# A helical minibinder against a Paracoccus nucleoside diphosphate kinase regulator

The target was a nucleoside diphosphate kinase regulator from Paracoccus, or possibly one domain of that protein.

Target sequence: MSKHMTNSRNRPGRQPKIILDQATVHRIESLGQRLYQSNPTLADRLFGELGRARLVSRDKLPANVVSLGRRVTYRDEATGEEKVVVLTSPEDADISQQRISVLTPIGVALLGLSEGAQFGWNDRTGATRSLTVLRVEAAEAVVI

The site centered on a target loop running from A93 to Q97, with acidic D94 next to hydrophobic I95. Around it lay P90, E91, I100, T104 and the basic residues K83, R124 and R129. The binder was a helical miniprotein of 63 residues.

Starting sequence: SFSFLSKAEREELRRILGPDFDKELDKFEKRLEEKFGKGATKEEYFKAFEKFLKAFLEIYLGR

Folding the sequences together gives this model.
Amino acid sequence: MSKHMTNSRNRPGRQPKIILDQATVHRIESLGQRLYQSNPTLADRLFGELGRARLVSRDKLPANVVSLGRRVTYRDEATGEEKVVVLTSPEDADISQQRISVLTPIGVALLGLSEGAQFGWNDRTGATRSLTVLRVEAAEAVVI
Amino acid sequence: SFSFLSKAEREELRRILGPDFDKELDKFEKRLEEKFGKGATKEEYFKAFEKFLKAFLEIYLGR
Repeated sequence: MSKHMTNSRNRPGRQPKIILDQATVHRIESLGQRLYQSNPTLADRLFGELGRARLVSRDKLPANVVSLGRRVTYRDEATGEEKVVVLTSPEDADISQQRISVLTPIGVALLGLSEGAQFGWNDRTGATRSLTVLRVEAAEAVVI
Repeated sequence: SFSFLSKAEREELRRILGPDFDKELDKFEKRLEEKFGKGATKEEYFKAFEKFLKAFLEIYLGR
């Protein structure tokens, strides 16, 4: 049975706390300051997750947790498609190179999830969207 | 930069899709130029652009 069986038409149920190190949280908070003005719904999701995150020191951030600069394989549960992306700051985003800004719906959904975790949300139409993290690769820079 | 979009078309798309679109489009065109050099046709450009636009909508707008 899926641990994310939904009980609400308006939004997914509460999900496990994400895991982040303090420096990454501070960086994302700084990057996301303008998000409140341009996309307040996404900002609410992002800062809500950051505010409830399990914080660890940088040297204790597990290697299997999604964070900035890490390569993530995930499954989009709406389509069944598997995708491989690197999570980045907005300035380093590049769709053609599968680099996705953390300040996007997909980026916010991935941030801080461990391998095997699922994150769900309702899109603008009210449809339930979710993704599952299949693999996280260590925080080495991806060479183009 | 390499582009088959006119300045007017680009401005209209930026108005509709926002400034993040402009930044991603710059990156897309840079990568397309790297892939094809100076030999990309208009058809090749717009085929790639269609894929890029679909991904942008999915990633940035949840579509």

In the starting model, E24, K27 and R31 on the binder's second helix lay along the target loop. From the third helix, F52, F56 and I59 gathered around the target's I95, while Y60 rested against T104. Every structure and every change in binding described here was computed, not measured. Each variant was built on the template, meaning the best design up to that point, and compared with it.

## The two contact helices and the tail

The first variant, E24D+I59S+R63S, was classified by the prediction as strongly affinity-reducing. The binder's E24 had touched the target's A93 and I95 and hydrogen-bonded to the I95 backbone, I59 had nestled among I95, I100 and T104, and R63 had sat near the like-charged R124. The variant could not be placed reliably on the target. Shortening E24 or making position 59 small and polar could each have been costly, but the edits were not separated.

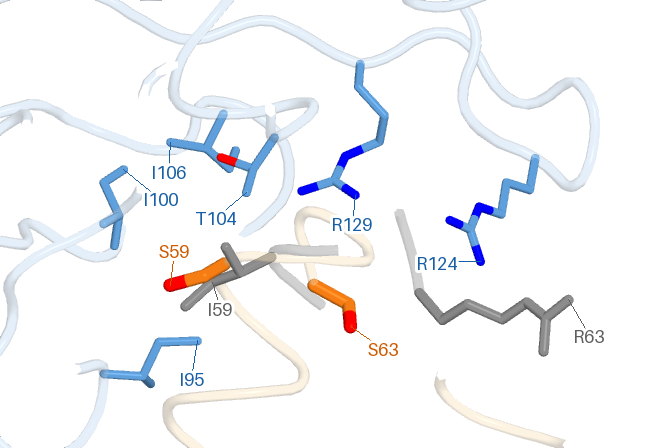
I59S and R63S near the target's I95, I100, T104 and R124, with old side chains in gray, new ones in orange and target residues in blue. Each close-up shows one of several predicted models, with close polar atoms joined by dashes; a bond that most other predictions lack is treated as absent in the text.

Following R31E, predicted binding to the target was reduced. The binder's R31 had formed a salt bridge with the target's D94 and leaned against S96 and Q97. Glutamate hydrogen-bonded to Q97, but it lost S96 and put a negative charge beside D94. Exchanging attraction for repulsion probably outweighed the new hydrogen bond.

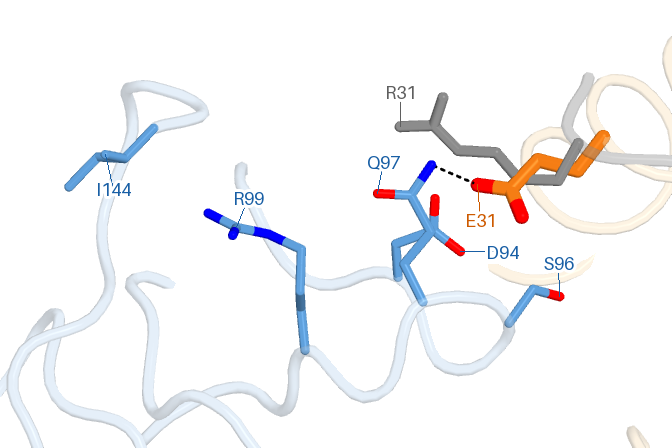
R31E beside the target's D94, S96 and Q97.

According to the prediction, R31K made the binder worse at holding the target. Lysine kept the D94 salt bridge and the Q97 contact, but no longer reached S96. Positive charge alone was apparently not enough, and arginine's longer, flatter end may have fitted the loop better.

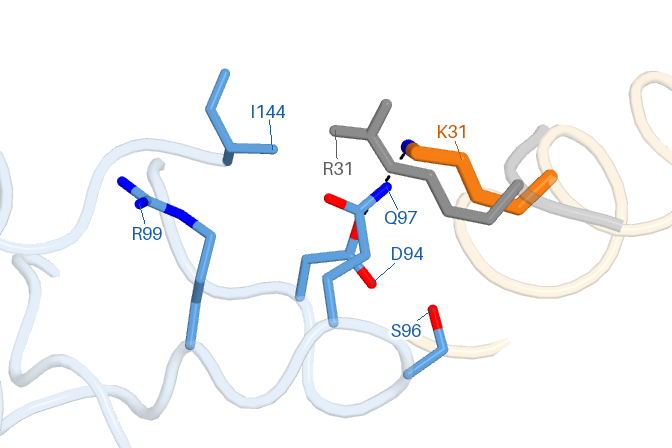
R31K with the target's D94, S96 and Q97.

The computed affinity conferred by R63E exceeded that of the template. Arginine at the binder's tail had faced the target's R124. Glutamate removed that like-charge pairing and brushed R129, while the backbone of the binder's G62 gained a hydrogen bond to R129. That bond had also appeared with R31K, so the likelier explanation was an acidic tail suiting a basic patch. R63E was carried forward.

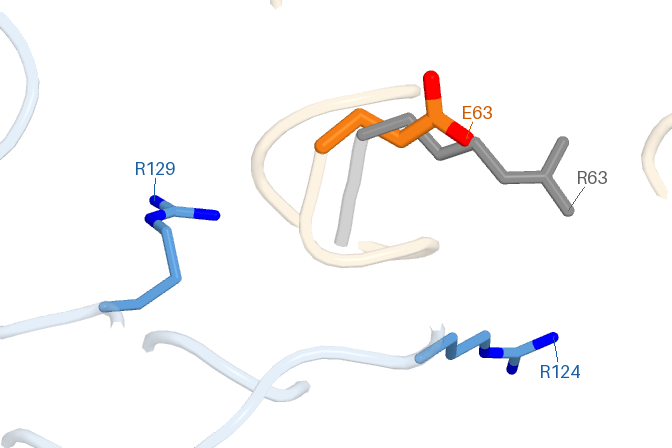
R63E near the target's R124 and R129.

## Around I95 and S96

For I59M, the predicted classification was affinity-reducing, by a wide margin. Isoleucine had fitted between the target's I95, I100 and T104, whereas methionine left the complex without a dependable model. Both are hydrophobic, which suggested that this spot needed isoleucine's compact, branched shape as well.

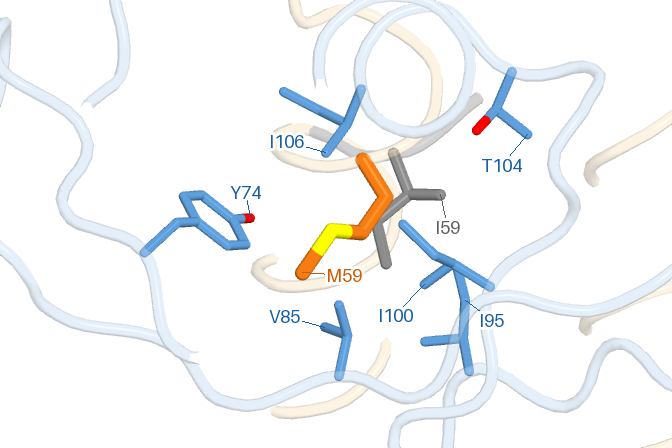
I59M among the target's I95, I100 and T104.

Following E24K+F28T+A55P, modelled binding was greatly reduced. In the template, the binder's E24 had lain along the target's A93 to I95, F28 had rested on S96, and A55 had grazed I95. No convincing arrangement emerged for the variant. It reversed a charge, removed an aromatic ring and put proline inside a helix, and any of these could have done the damage.

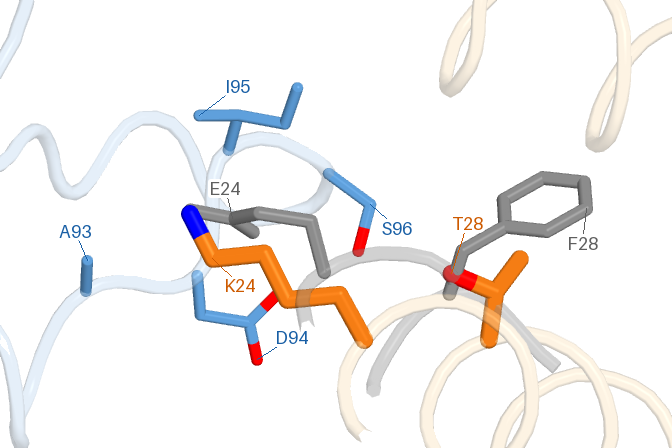
E24K and F28T, overlaid on the template's pose, beside the target's A93, D94, I95 and S96.

The prediction indicated that F56E+L61R+E63Q left the binder far worse at holding the target. The binder's F56 had covered the target's I95, L61 had skimmed P105 and R124, and E63 had just reached R129. The variant's placement was too uncertain to show new contacts. A charge against hydrophobic I95 and a more positive tail near the target's arginines were both plausible liabilities, though neither was isolated.

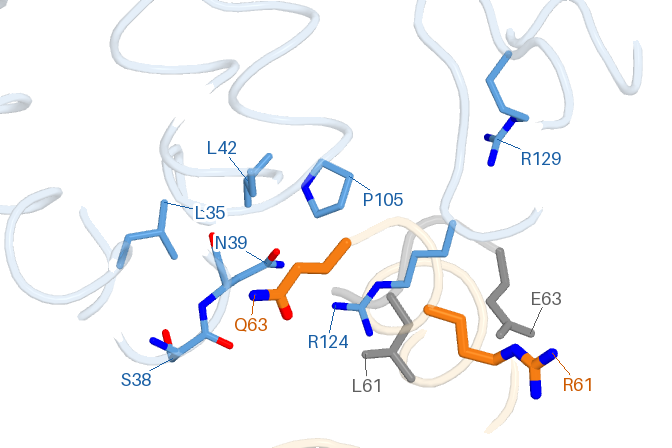
E63Q and L61R, overlaid on the template's pose, near the target's P105, R124 and R129.

The expected affinity with F28K trailed far behind that of the template. Phenylalanine had sat against the target's S96, and lysine made only glancing contact there. That seemed a small change for so large a penalty, so the ring may also have helped hold the binder's own helices together.

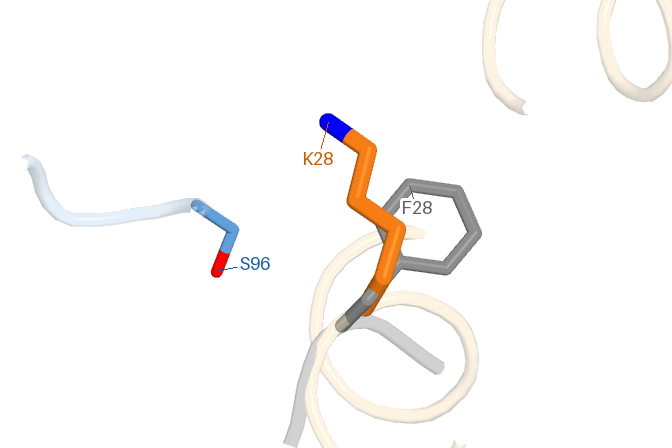
F28K next to the target's S96.

## The binder's loops

F2V was classified as affinity-enhancing in the calculation. Neither side chain at this position, near the binder's N-terminus, touched the target consistently. Elsewhere, the binder's R31 regained an S96 contact that the template lacked, E24 eased away from D94, and E58 was no longer near the target's like-charged E81. Any benefit was presumably indirect, and the contacts did not show how it arose. F2V joined R63E in the template.

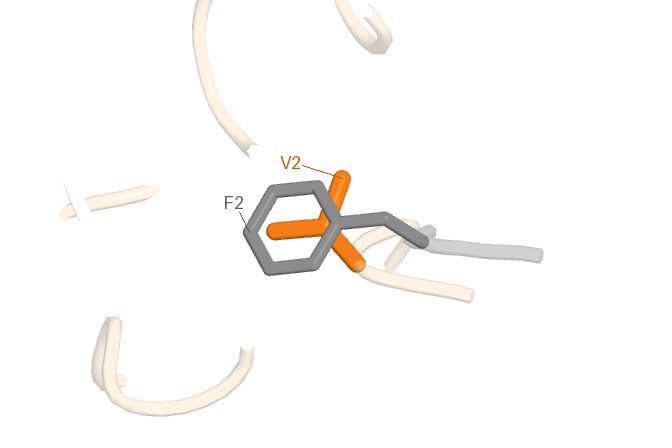
F2V, with no target residue close enough to be drawn.

Following T41S, predicted binding was essentially unaltered. This binder loop position made no lasting contact with the target as either threonine or serine, so losing a methyl group plausibly mattered little. The template kept T41.

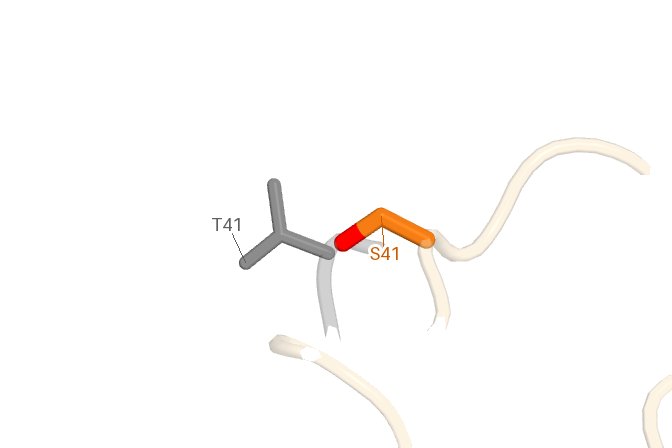
T41S, with no target residue near enough to appear.

## Along the target's P90 to Q97

According to the prediction, K27R+R31E+K54R made the binder much worse at holding the target. Arginine at binder position 27 preserved lysine's hydrogen bonds to the backbone of the target's E91 and A93, and position 54 stayed out of contact. E31 again replaced the D94 salt bridge with repulsion. It was the leading suspect, having been unfavorable alone, but the other edits may have added to the larger loss.

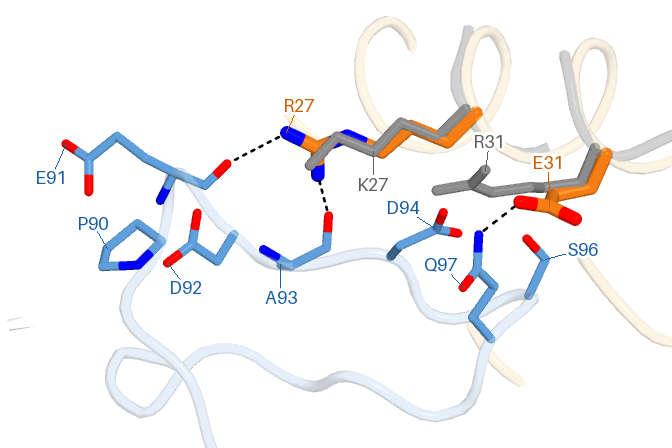
K27R and R31E along the target's E91, A93, D94 and Q97.

The modelled affinity conferred by D22I+K27W+L57K surpassed that of the template. Tryptophan at binder position 27 gave up lysine's hydrogen bonds to E91 and A93 but stayed against the target's D94. The binder's K23 gained a hydrogen bond to the P90 backbone, while E24 lost touch with A93. Positions 22 and 57 had no steady contact before or after. A broad ring may have suited the loop surface, but no single edit could be credited. All three were carried forward.

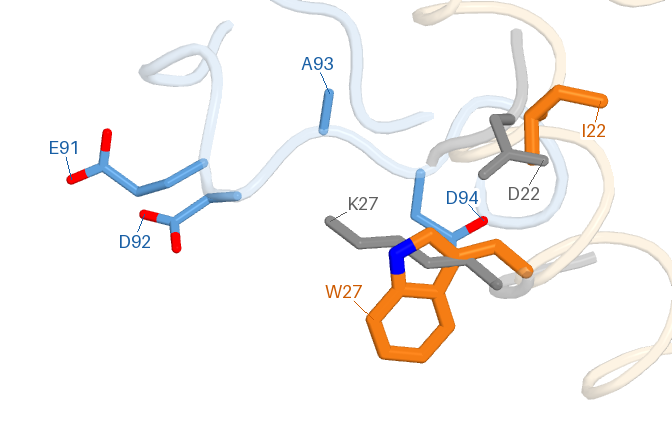
K27W and D22I, with the target's E91, D92, A93 and D94.

## The hydrophobic patch and the D94 loop

I59L received a predicted classification of sharply affinity-reducing. Isoleucine's contacts with the target's I95, I100 and T104 gave way to a complex that could not be modelled with confidence. Leucine has the same atoms but branches one carbon farther from the backbone. Together with I59M, this pointed to a close requirement for shape.

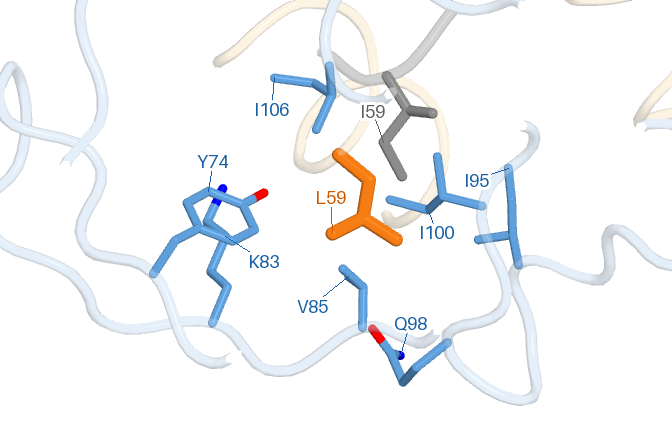
I59L surrounded by the target's V85, I95, I100 and I106.

Following F28I, computed binding fell steeply. In this template the binder's F28 only grazed the target's S96, yet with isoleucine no trustworthy binding arrangement was found. The target contacts did not explain this. Since lysine had also fared badly, the aromatic ring may have been supporting the binder's fold.

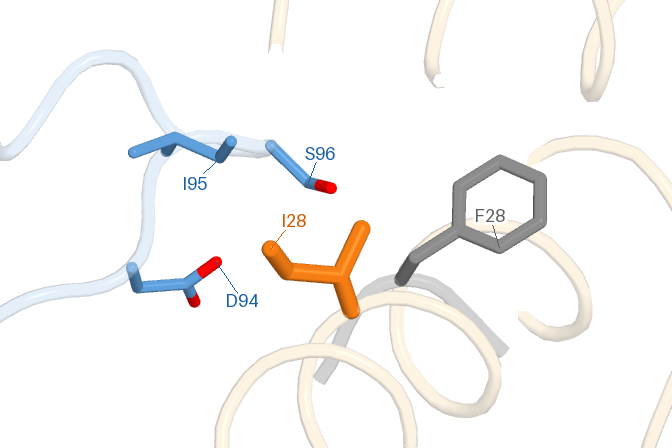
F28I, overlaid on the template's pose, near the target's D94, I95 and S96.

R31G was predicted to make the binder far worse at holding the target. Arginine had bridged to the target's D94 and lain against S96 and Q97, despite the nearby positive charge of R99. Glycine kept none of these contacts and also tends to loosen helices. As with glutamate and lysine, the likely cost was losing arginine's combination of charge and reach.

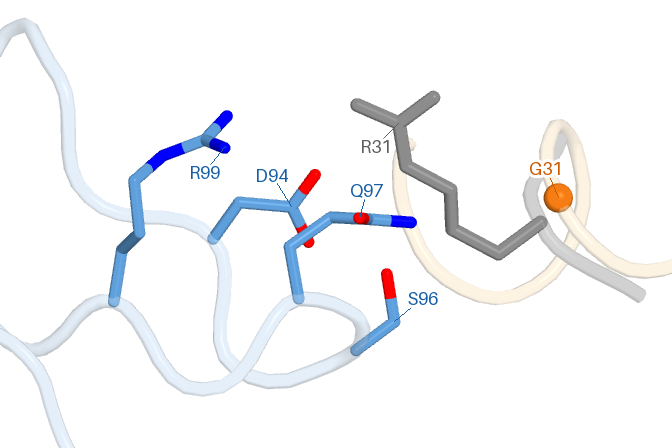
R31G beside the target's D94, S96, Q97 and R99.

The predicted affinity conferred by W27Y roughly equalled that of the template. Tyrosine lay against the target's D94 as tryptophan had, suggesting that either ring could cover this surface. The template kept W27.

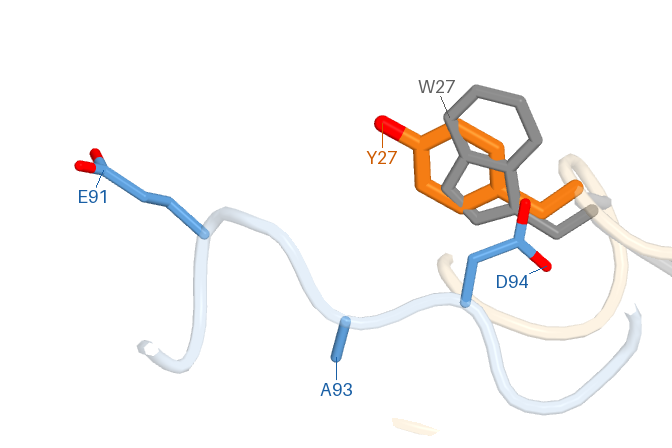
W27Y near the target's E91, A93 and D94.

## The interface as a whole

The best design combined F2V, D22I, K27W, L57K and R63E. Its predicted binding was far better than the starting design's, and its interface was modelled with confidence. In that model, the binder's E63 formed a salt bridge with the target's R124.

Final sequence: SVSFLSKAEREELRRILGPDFIKELDWFEKRLEEKFGKGATKEEYFKAFEKFLKAFKEIYLGE

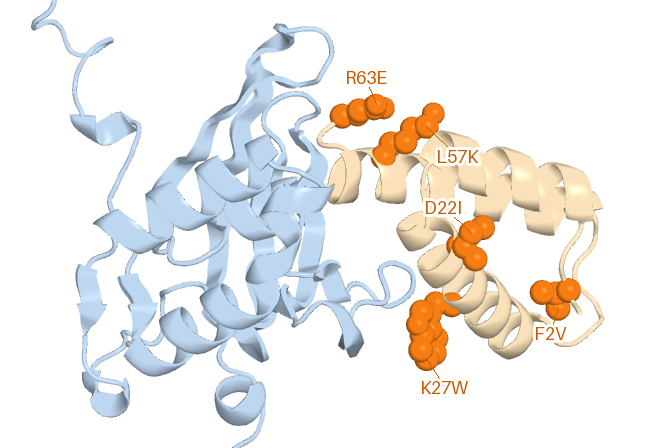
The final complex, with the target in pale blue, the binder in pale orange and side chains that differ from the start as orange spheres.

The predictions favored a binder that surrounded the target's I95 with hydrophobic side chains, here F52, F56 and I59. Position 59, which also reached I100 and T104, called for isoleucine over leucine or methionine. Position 31 did best as arginine paired with the target's D94, and position 28 as phenylalanine, perhaps for structural reasons. Either tryptophan or tyrosine served at position 27, and an acidic residue at 63 suited the target's R124 and R129. The binder's K23 and E24 hydrogen-bonded to the target backbone and E58 paired with K83, though none was tested alone.

The models argued against an acid or glycine at binder position 31, a positive tail facing the target's arginines, and even conservative-looking replacements of F28, R31 or I59.